Biochemist: The target is YerC/YecD, a TrpR-like protein from Bacillota, or possibly one domain of it. Its sequence is: MQLDKIKGKELEQLFEAILLLESIEDCYLFFDDLCTVNEMKSMAQRLEVARMLRDKQTYSQIEEETGASTATISRVKRCLNYGNGGYMAALDRLSGKKKA

The starting design is a 75-residue minibinder: GPEEEQRAISRYFAALDELEEIVKRLGDEESRRFMRDLWARLMAELDSGPPDFERLARMVERAVAELRAKLAALQ

Where does it sit?

Structural biologist: On a helical site made of the target's Tyr59, Glu63, Thr70, Ala71, Ile73, Ser74, Arg75, Lys77, Arg78, Asn81 and Tyr82. The binder's first two helices supply most contacts, and its third reaches Thr70. All structures and outcomes here are computed predictions, and real binding may differ.

Biochemist: Each round swaps binder residues in the parent, the best design so far. What does Tyr12→Asn + Glu20→Gly + Leu46→Phe do?

Structural biologist: Predicted affinity is about the same, so the parent stays. Position 12 loses its hydrogen bond to the target's Ser74, and position 20 its links to Lys77 and Asn81. The binder adopts a different pose, with Phe46 against Ser74, Lys77 and Arg78, whereas Leu46 lay on Ala71. The new contacts may offset the losses.

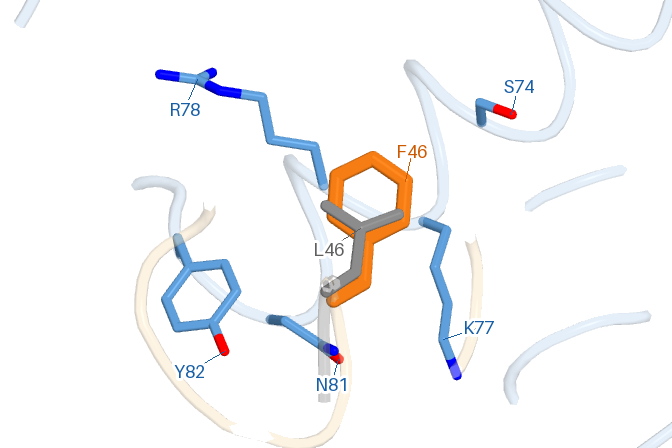
Leu46→Phe near the target's Ser74, Lys77 and Arg78, with the old binder laid onto the new pose, the old side chain gray, the new one orange and target residues blue. The close-ups each come from a single predicted structure, whose polar contacts are dashed; a bond that most other predictions lack is treated as absent in the text.

Biochemist: And Gln6→Arg + Phe53→Tyr?

Structural biologist: The pair is expected to enhance affinity greatly, and this becomes the parent. The contacts don't explain why: neither residue at position 6 holds a steady contact, and Tyr53 rests on the target's Thr70 just as phenylalanine did. Neither swap can be credited alone.

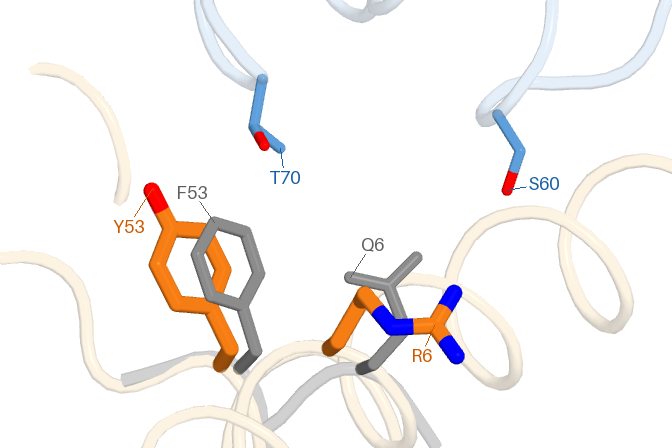
Phe53→Tyr and Gln6→Arg with the target's Ser60 and Thr70.

Biochemist: What about Leu16→Gln?

Structural biologist: Predicted affinity falls sharply. Leu16 lies against the target's Lys77, while glutamine only grazes it and Ser74. Lysine has a long hydrocarbon stem beneath its charge, which probably suits leucine better than a polar amide.

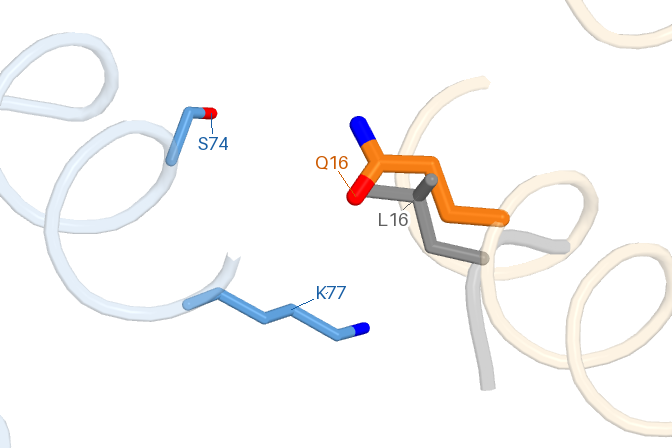
Leu16→Gln beside the target's Ser74 and Lys77.

Biochemist: How does Phe13→Asp + Trp39→Leu + Met43→Asp fare?

Structural biologist: It is expected to hurt badly, leaving no reliable placement for the binder. In the parent, Phe13 covers the target's Tyr59, Thr70 and Ile73; Trp39 spans Ser74, Lys77, Arg78 and Tyr82; and Met43 meets Ser74, Arg75 and Arg78. Shrinking all three and charging two likely removes much of the nonpolar interface.

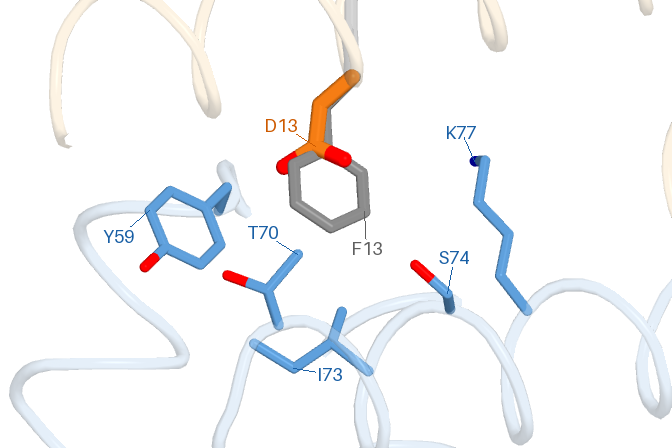
Phe13→Asp laid onto the parent's pose, near the target's Tyr59, Thr70 and Ile73.

Biochemist: Suppose we take Arg6→Lys + Tyr12→Lys + Leu16→Lys.

Structural biologist: That is predicted to diminish binding severely, and the pose becomes uncertain. The binder gives up Tyr12's hydrogen-bonding ring at Ser74 and Leu16's nonpolar side chain at Lys77. The added positive charges may also be repelled by this basic stretch of the target.

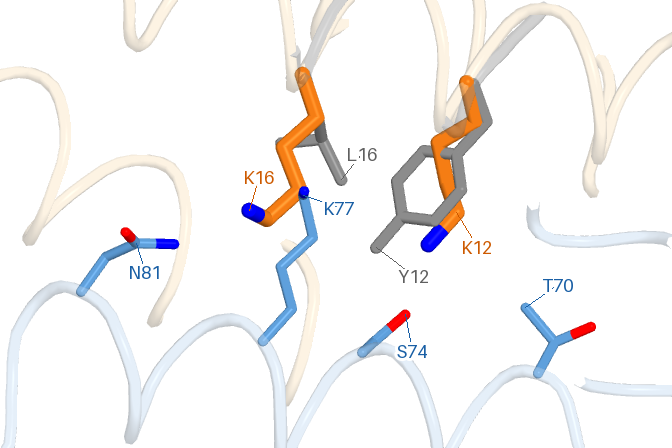
Tyr12→Lys and Leu16→Lys laid onto the parent's pose, near the target's Ser74 and Lys77.

Biochemist: What comes of Arg6→Tyr + Ile9→Val + Met43→Gln?

Structural biologist: A large drop in predicted affinity, with no dependable pose. Valine may be too short to reach the target's Tyr59 as Ile9 does, and glutamine is more polar than Met43, which lies along Arg75 and Arg78. The swaps' shares can't be separated.

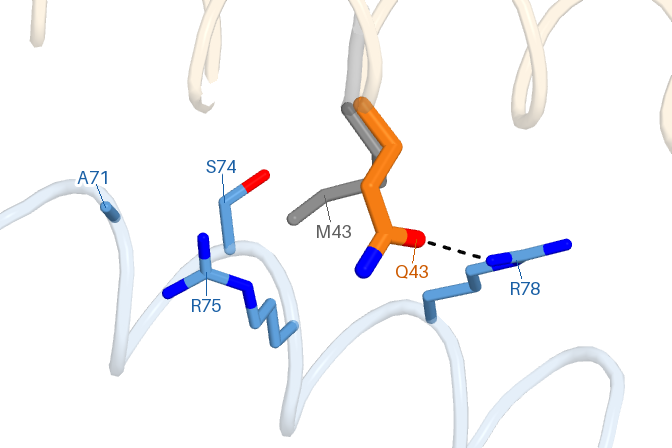
Met43→Gln among the target's Ser74, Arg75 and Arg78.

Biochemist: And Ile9→Phe alone?

Structural biologist: It is expected to reduce affinity. Phe9 extends beyond the target's Tyr59 to Thr70 and Ile73, but the binder's Phe13 loses Tyr59 and Thr70, and Trp39 loses Ser74. Phe13 does pick up the target's Leu53, and the binder's Tyr53 gains a hydrogen bond to Thr70. Still, the two phenylalanines seem to compete for one patch.

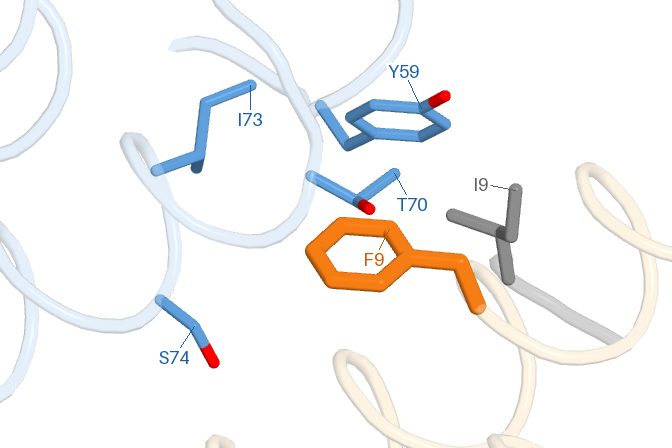
Ile9→Phe with the target's Tyr59, Thr70 and Ile73.

Biochemist: What does Leu16→Glu do?

Structural biologist: Predicted affinity plunges, and the binder has no convincing position. Glutamate might seem a natural partner for the target's Lys77, but, as with glutamine, losing leucine's nonpolar contact apparently outweighs any polar attraction.

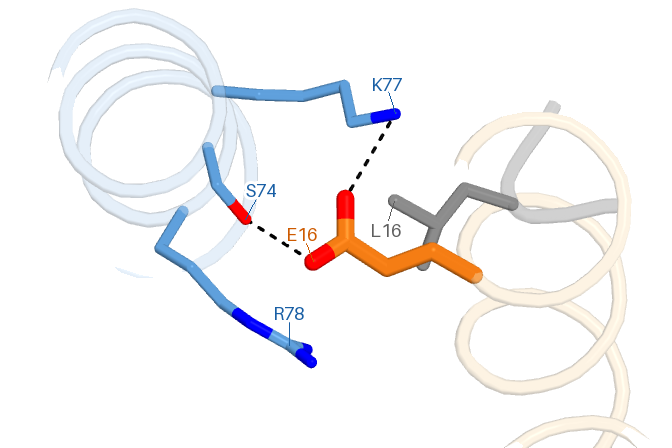
Leu16→Glu near the target's Ser74, Lys77 and Arg78.

Biochemist: How about Trp39→Phe + Met43→Gln + Leu46→Gly?

Structural biologist: These are expected to hurt a great deal, and no trustworthy pose emerges. All three sit on the binder's second helix. Phenylalanine offers the target's Arg78 and Tyr82 a smaller ring, glutamine adds polarity near Arg75, and glycine removes the side chain touching Ala71. Glycine may weaken the helix too.

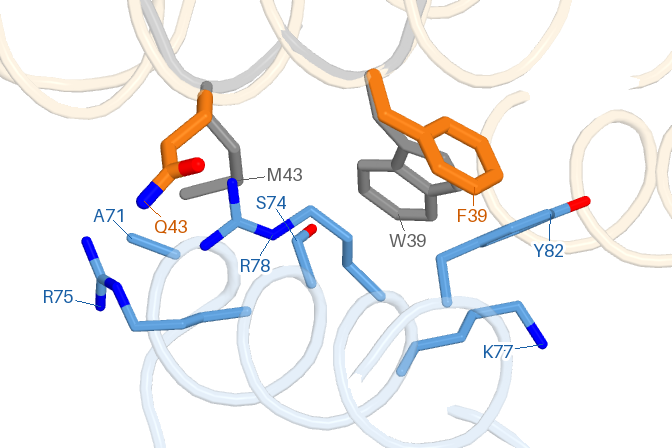
Trp39→Phe and Met43→Gln laid onto the parent's pose, near the target's Arg75, Arg78 and Tyr82.

Biochemist: And Leu16→Trp + Met35→Leu + Met43→Tyr?

Structural biologist: The set is predicted to diminish binding strongly, with the placement unresolved. Bulky rings replace Leu16 at the target's Lys77 and Met43 at Arg75, perhaps crowding the interface. Branched leucine may also fit Tyr82 less well than flexible Met35.

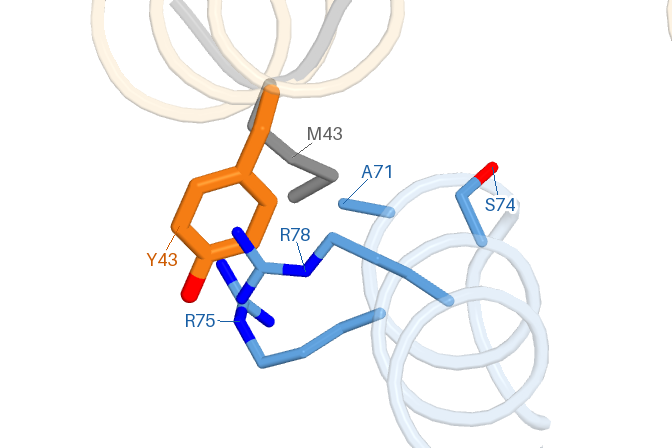
Met43→Tyr laid onto the parent's pose, near the target's Ser74, Arg75 and Arg78.

Biochemist: What happens with Phe13→Leu + Met43→Leu?

Structural biologist: Predicted affinity falls steeply, and no clear pose remains. Both positions stay nonpolar, so shape probably matters. Leucine could underfill Phe13's place on the target's Tyr59, Thr70 and Ile73, or fit poorly in Met43's place; this round can't say which.

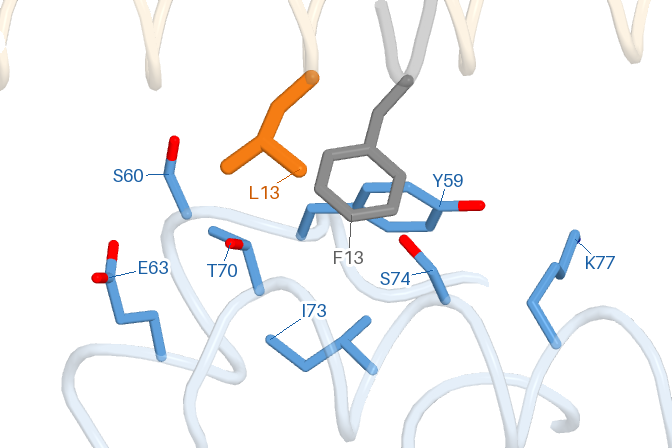
Phe13→Leu facing the target's Tyr59, Thr70 and Ile73.

Biochemist: Then Phe13→Asp + Glu20→Asn?

Structural biologist: That is expected to reduce affinity heavily, leaving the pose in doubt. Aspartate puts a small charged group where a ring covered the target's Tyr59 and Ile73, and neutral asparagine can't keep Glu20's salt bridge to Lys77. Both plausibly contribute.

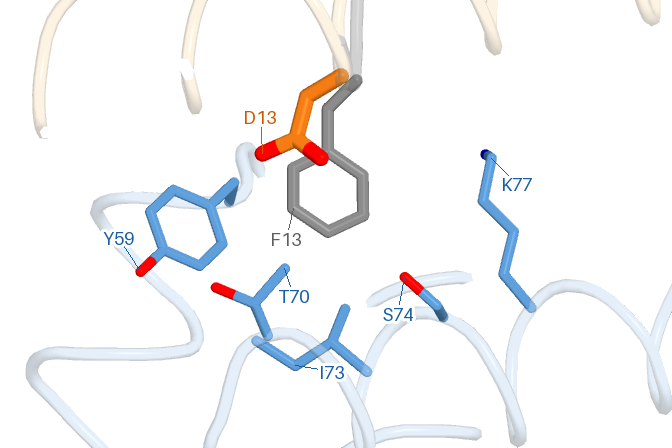
Phe13→Asp laid onto the parent's pose, with the target's Tyr59, Ile73 and Lys77.

Biochemist: What of Glu20→Asn + Met35→Phe + Tyr53→Phe?

Structural biologist: Predicted affinity ends up far lower. Asn20 still touches the target's Asn81, but loses the hydrogen bond to it and the salt bridge to Lys77. Phe35 lacks methionine's contact with Tyr82, and the binder's Trp39 loses Tyr82 as well. Phe53 stays on Thr70, so the visible losses cluster at the Tyr82 end, though any of the swaps could matter.

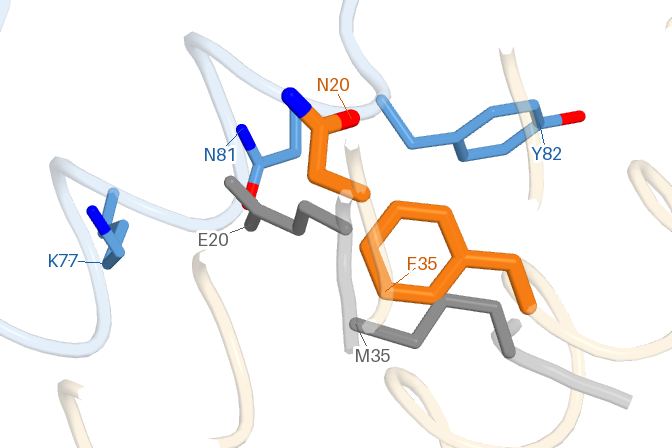
Glu20→Asn and Met35→Phe with the target's Lys77, Asn81 and Tyr82.

Biochemist: How does Arg6→Leu + Trp39→Phe + Met43→Glu turn out?

Structural biologist: It is expected to hurt considerably, and the binder can't be placed with confidence. Glutamate could in principle pair with the target's Arg75 or Arg78, but that doesn't appear to make up for losing Met43's nonpolar surface and Trp39's broad ring. Arg6 had no steady contact to lose.

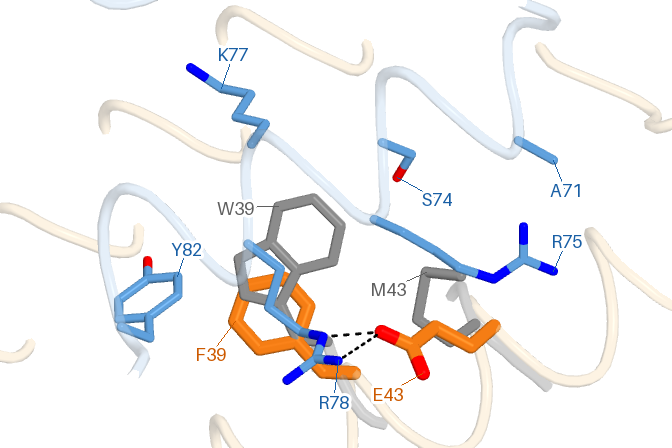
Trp39→Phe and Met43→Glu near the target's Arg75, Arg78 and Tyr82.

Biochemist: And Phe13→Trp?

Structural biologist: Predicted affinity hardly moves, so the parent stays. Tryptophan keeps the target's Tyr59, Thr70 and Ile73 and adds Ser74, while the binder's Asp17 gains a hydrogen bond and packing with Tyr59. However, Ile9 slips off Tyr59, Leu16 off Lys77, and Glu20 packs less against Asn81. Gains and losses seem to cancel.

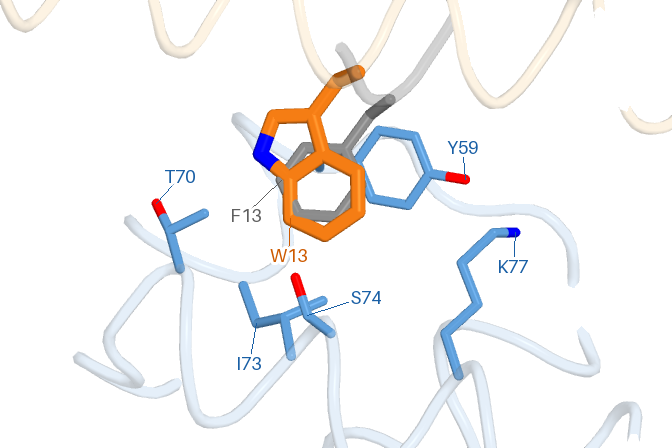
Phe13→Trp against the target's Tyr59, Thr70, Ile73 and Ser74.

Biochemist: What about Arg6→His?

Structural biologist: It is expected to make little difference to affinity, and isn't kept. Arginine had no lasting contact, and histidine only brushes the target's Tyr59 and Ser60, as befits a position at the interface's edge.

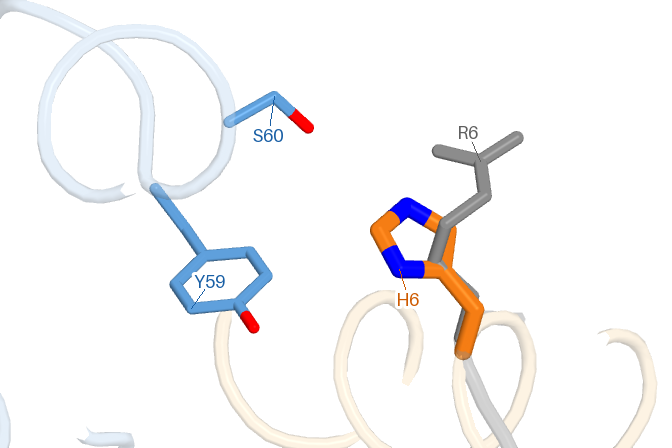
Arg6→His near the target's Tyr59 and Ser60.

Biochemist: What does Met43→Leu do alone?

Structural biologist: It is predicted to boost binding, giving a new parent. The contacts don't account for that: leucine keeps only the target's Arg75, dropping Ser74 and Arg78, and the binder's Lys24 comes near the target's like-charged Lys56. Perhaps the less flexible, helix-favoring leucine steadies the surface. The result also suggests that Phe13→Leu was the liability when the two came together.

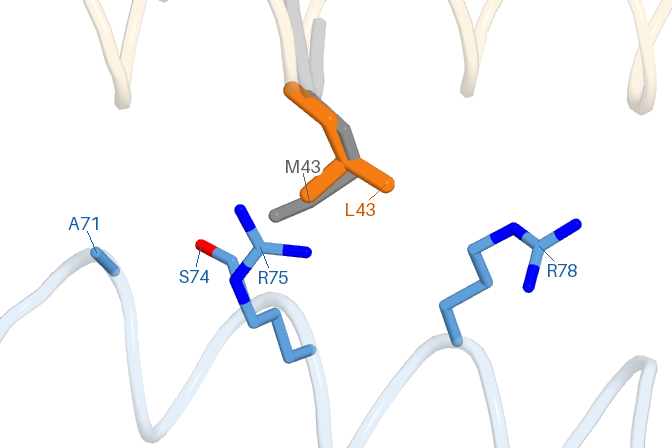
Met43→Leu with the target's Ser74, Arg75 and Arg78.

Biochemist: And Phe13→Trp + Glu20→Asp + Trp39→Tyr?

Structural biologist: Together they are expected to help, and all three carry forward. Trp13 adds the target's Ser74, which the smaller Tyr39 gives up while keeping Arg78 and Tyr82. In the parent, Glu20 touched Asn81 and hydrogen-bonded to Tyr82; Asp20 hydrogen-bonds to both and forms a salt bridge with Lys77. The binder's Asp17 gains a hydrogen bond to Tyr59 and Arg32 one to Asn81's backbone, though Ile9 leaves Tyr59. Trp13 alone was neutral in the previous parent, so the benefit may lie in the other swaps or the combination.

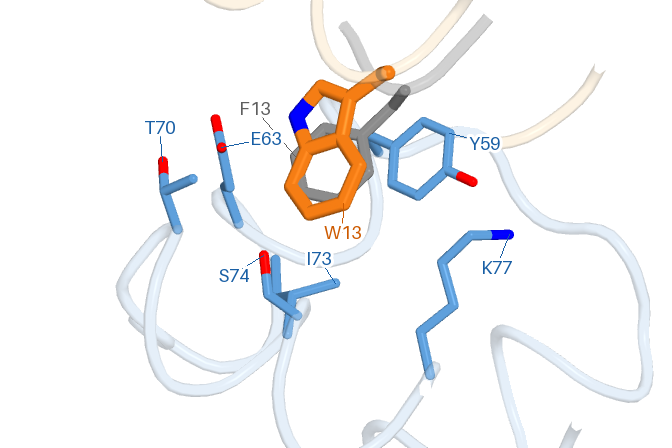
Phe13→Trp with the target's Tyr59, Thr70, Ile73 and Ser74.

Biochemist: How does Tyr53→Ser fare?

Structural biologist: Predicted affinity is roughly unchanged, and the parent stays. Serine loses the ring's contact with the target's Thr70, so that contact seems dispensable in this design.

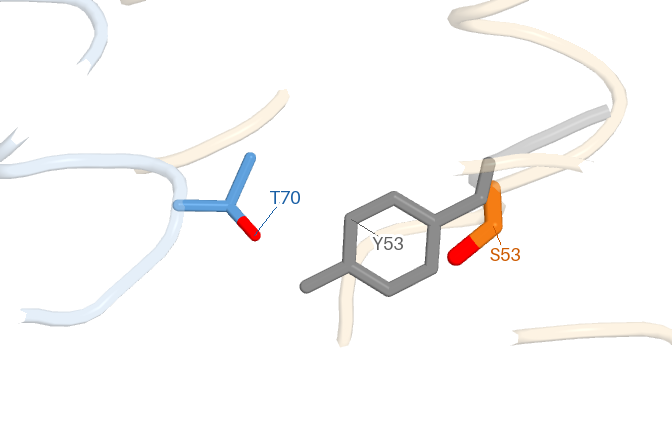
Tyr53→Ser near the target's Thr70.

Biochemist: Which design is best overall?

Structural biologist: The one carrying Gln6→Arg + Phe13→Trp + Glu20→Asp + Trp39→Tyr + Met43→Leu + Phe53→Tyr. It is predicted to bind far better than the start, with a confidently modelled interface: GPEEERRAISRYWAALDELDEIVKRLGDEESRRFMRDLYARLLAELDSGPPDYERLARMVERAVAELRAKLAALQ

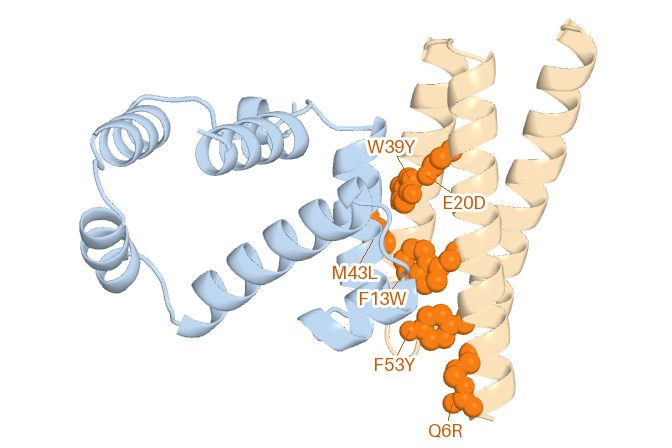
The whole final complex, with the target pale blue, the binder pale orange and side chains that differ from the start as orange spheres.

Biochemist: So what does this target want?

Structural biologist: The predictions favor a nonpolar center bordered by polar partners. The binder needs a large aromatic at 13, phenylalanine or tryptophan, over the target's Tyr59, Thr70 and Ile73, and leucine at 16 against Lys77. On its second helix, they favor leucine at 43 by Arg75 and tyrosine or tryptophan at 39 on Arg78 and Tyr82, though 39 never changed alone.

Around these, the best design pairs Asp17 and Asp20 with the target's Lys77, and Asp47 with Arg75. Its Tyr12 hydrogen-bonds to Ser74, Met35 meets Tyr82, and Leu46 covers Thr70 and Ala71. Binder positions 6 and 53 look more tolerant.

The predictions argue against polar residues at 16 and phenylalanine at 9. Less firmly, since these came in groups, they disfavor smaller residues at 13, polar or bulky ones at 43, and asparagine at 20. Although the site is positively charged, acids appear to suit its border better than its nonpolar center.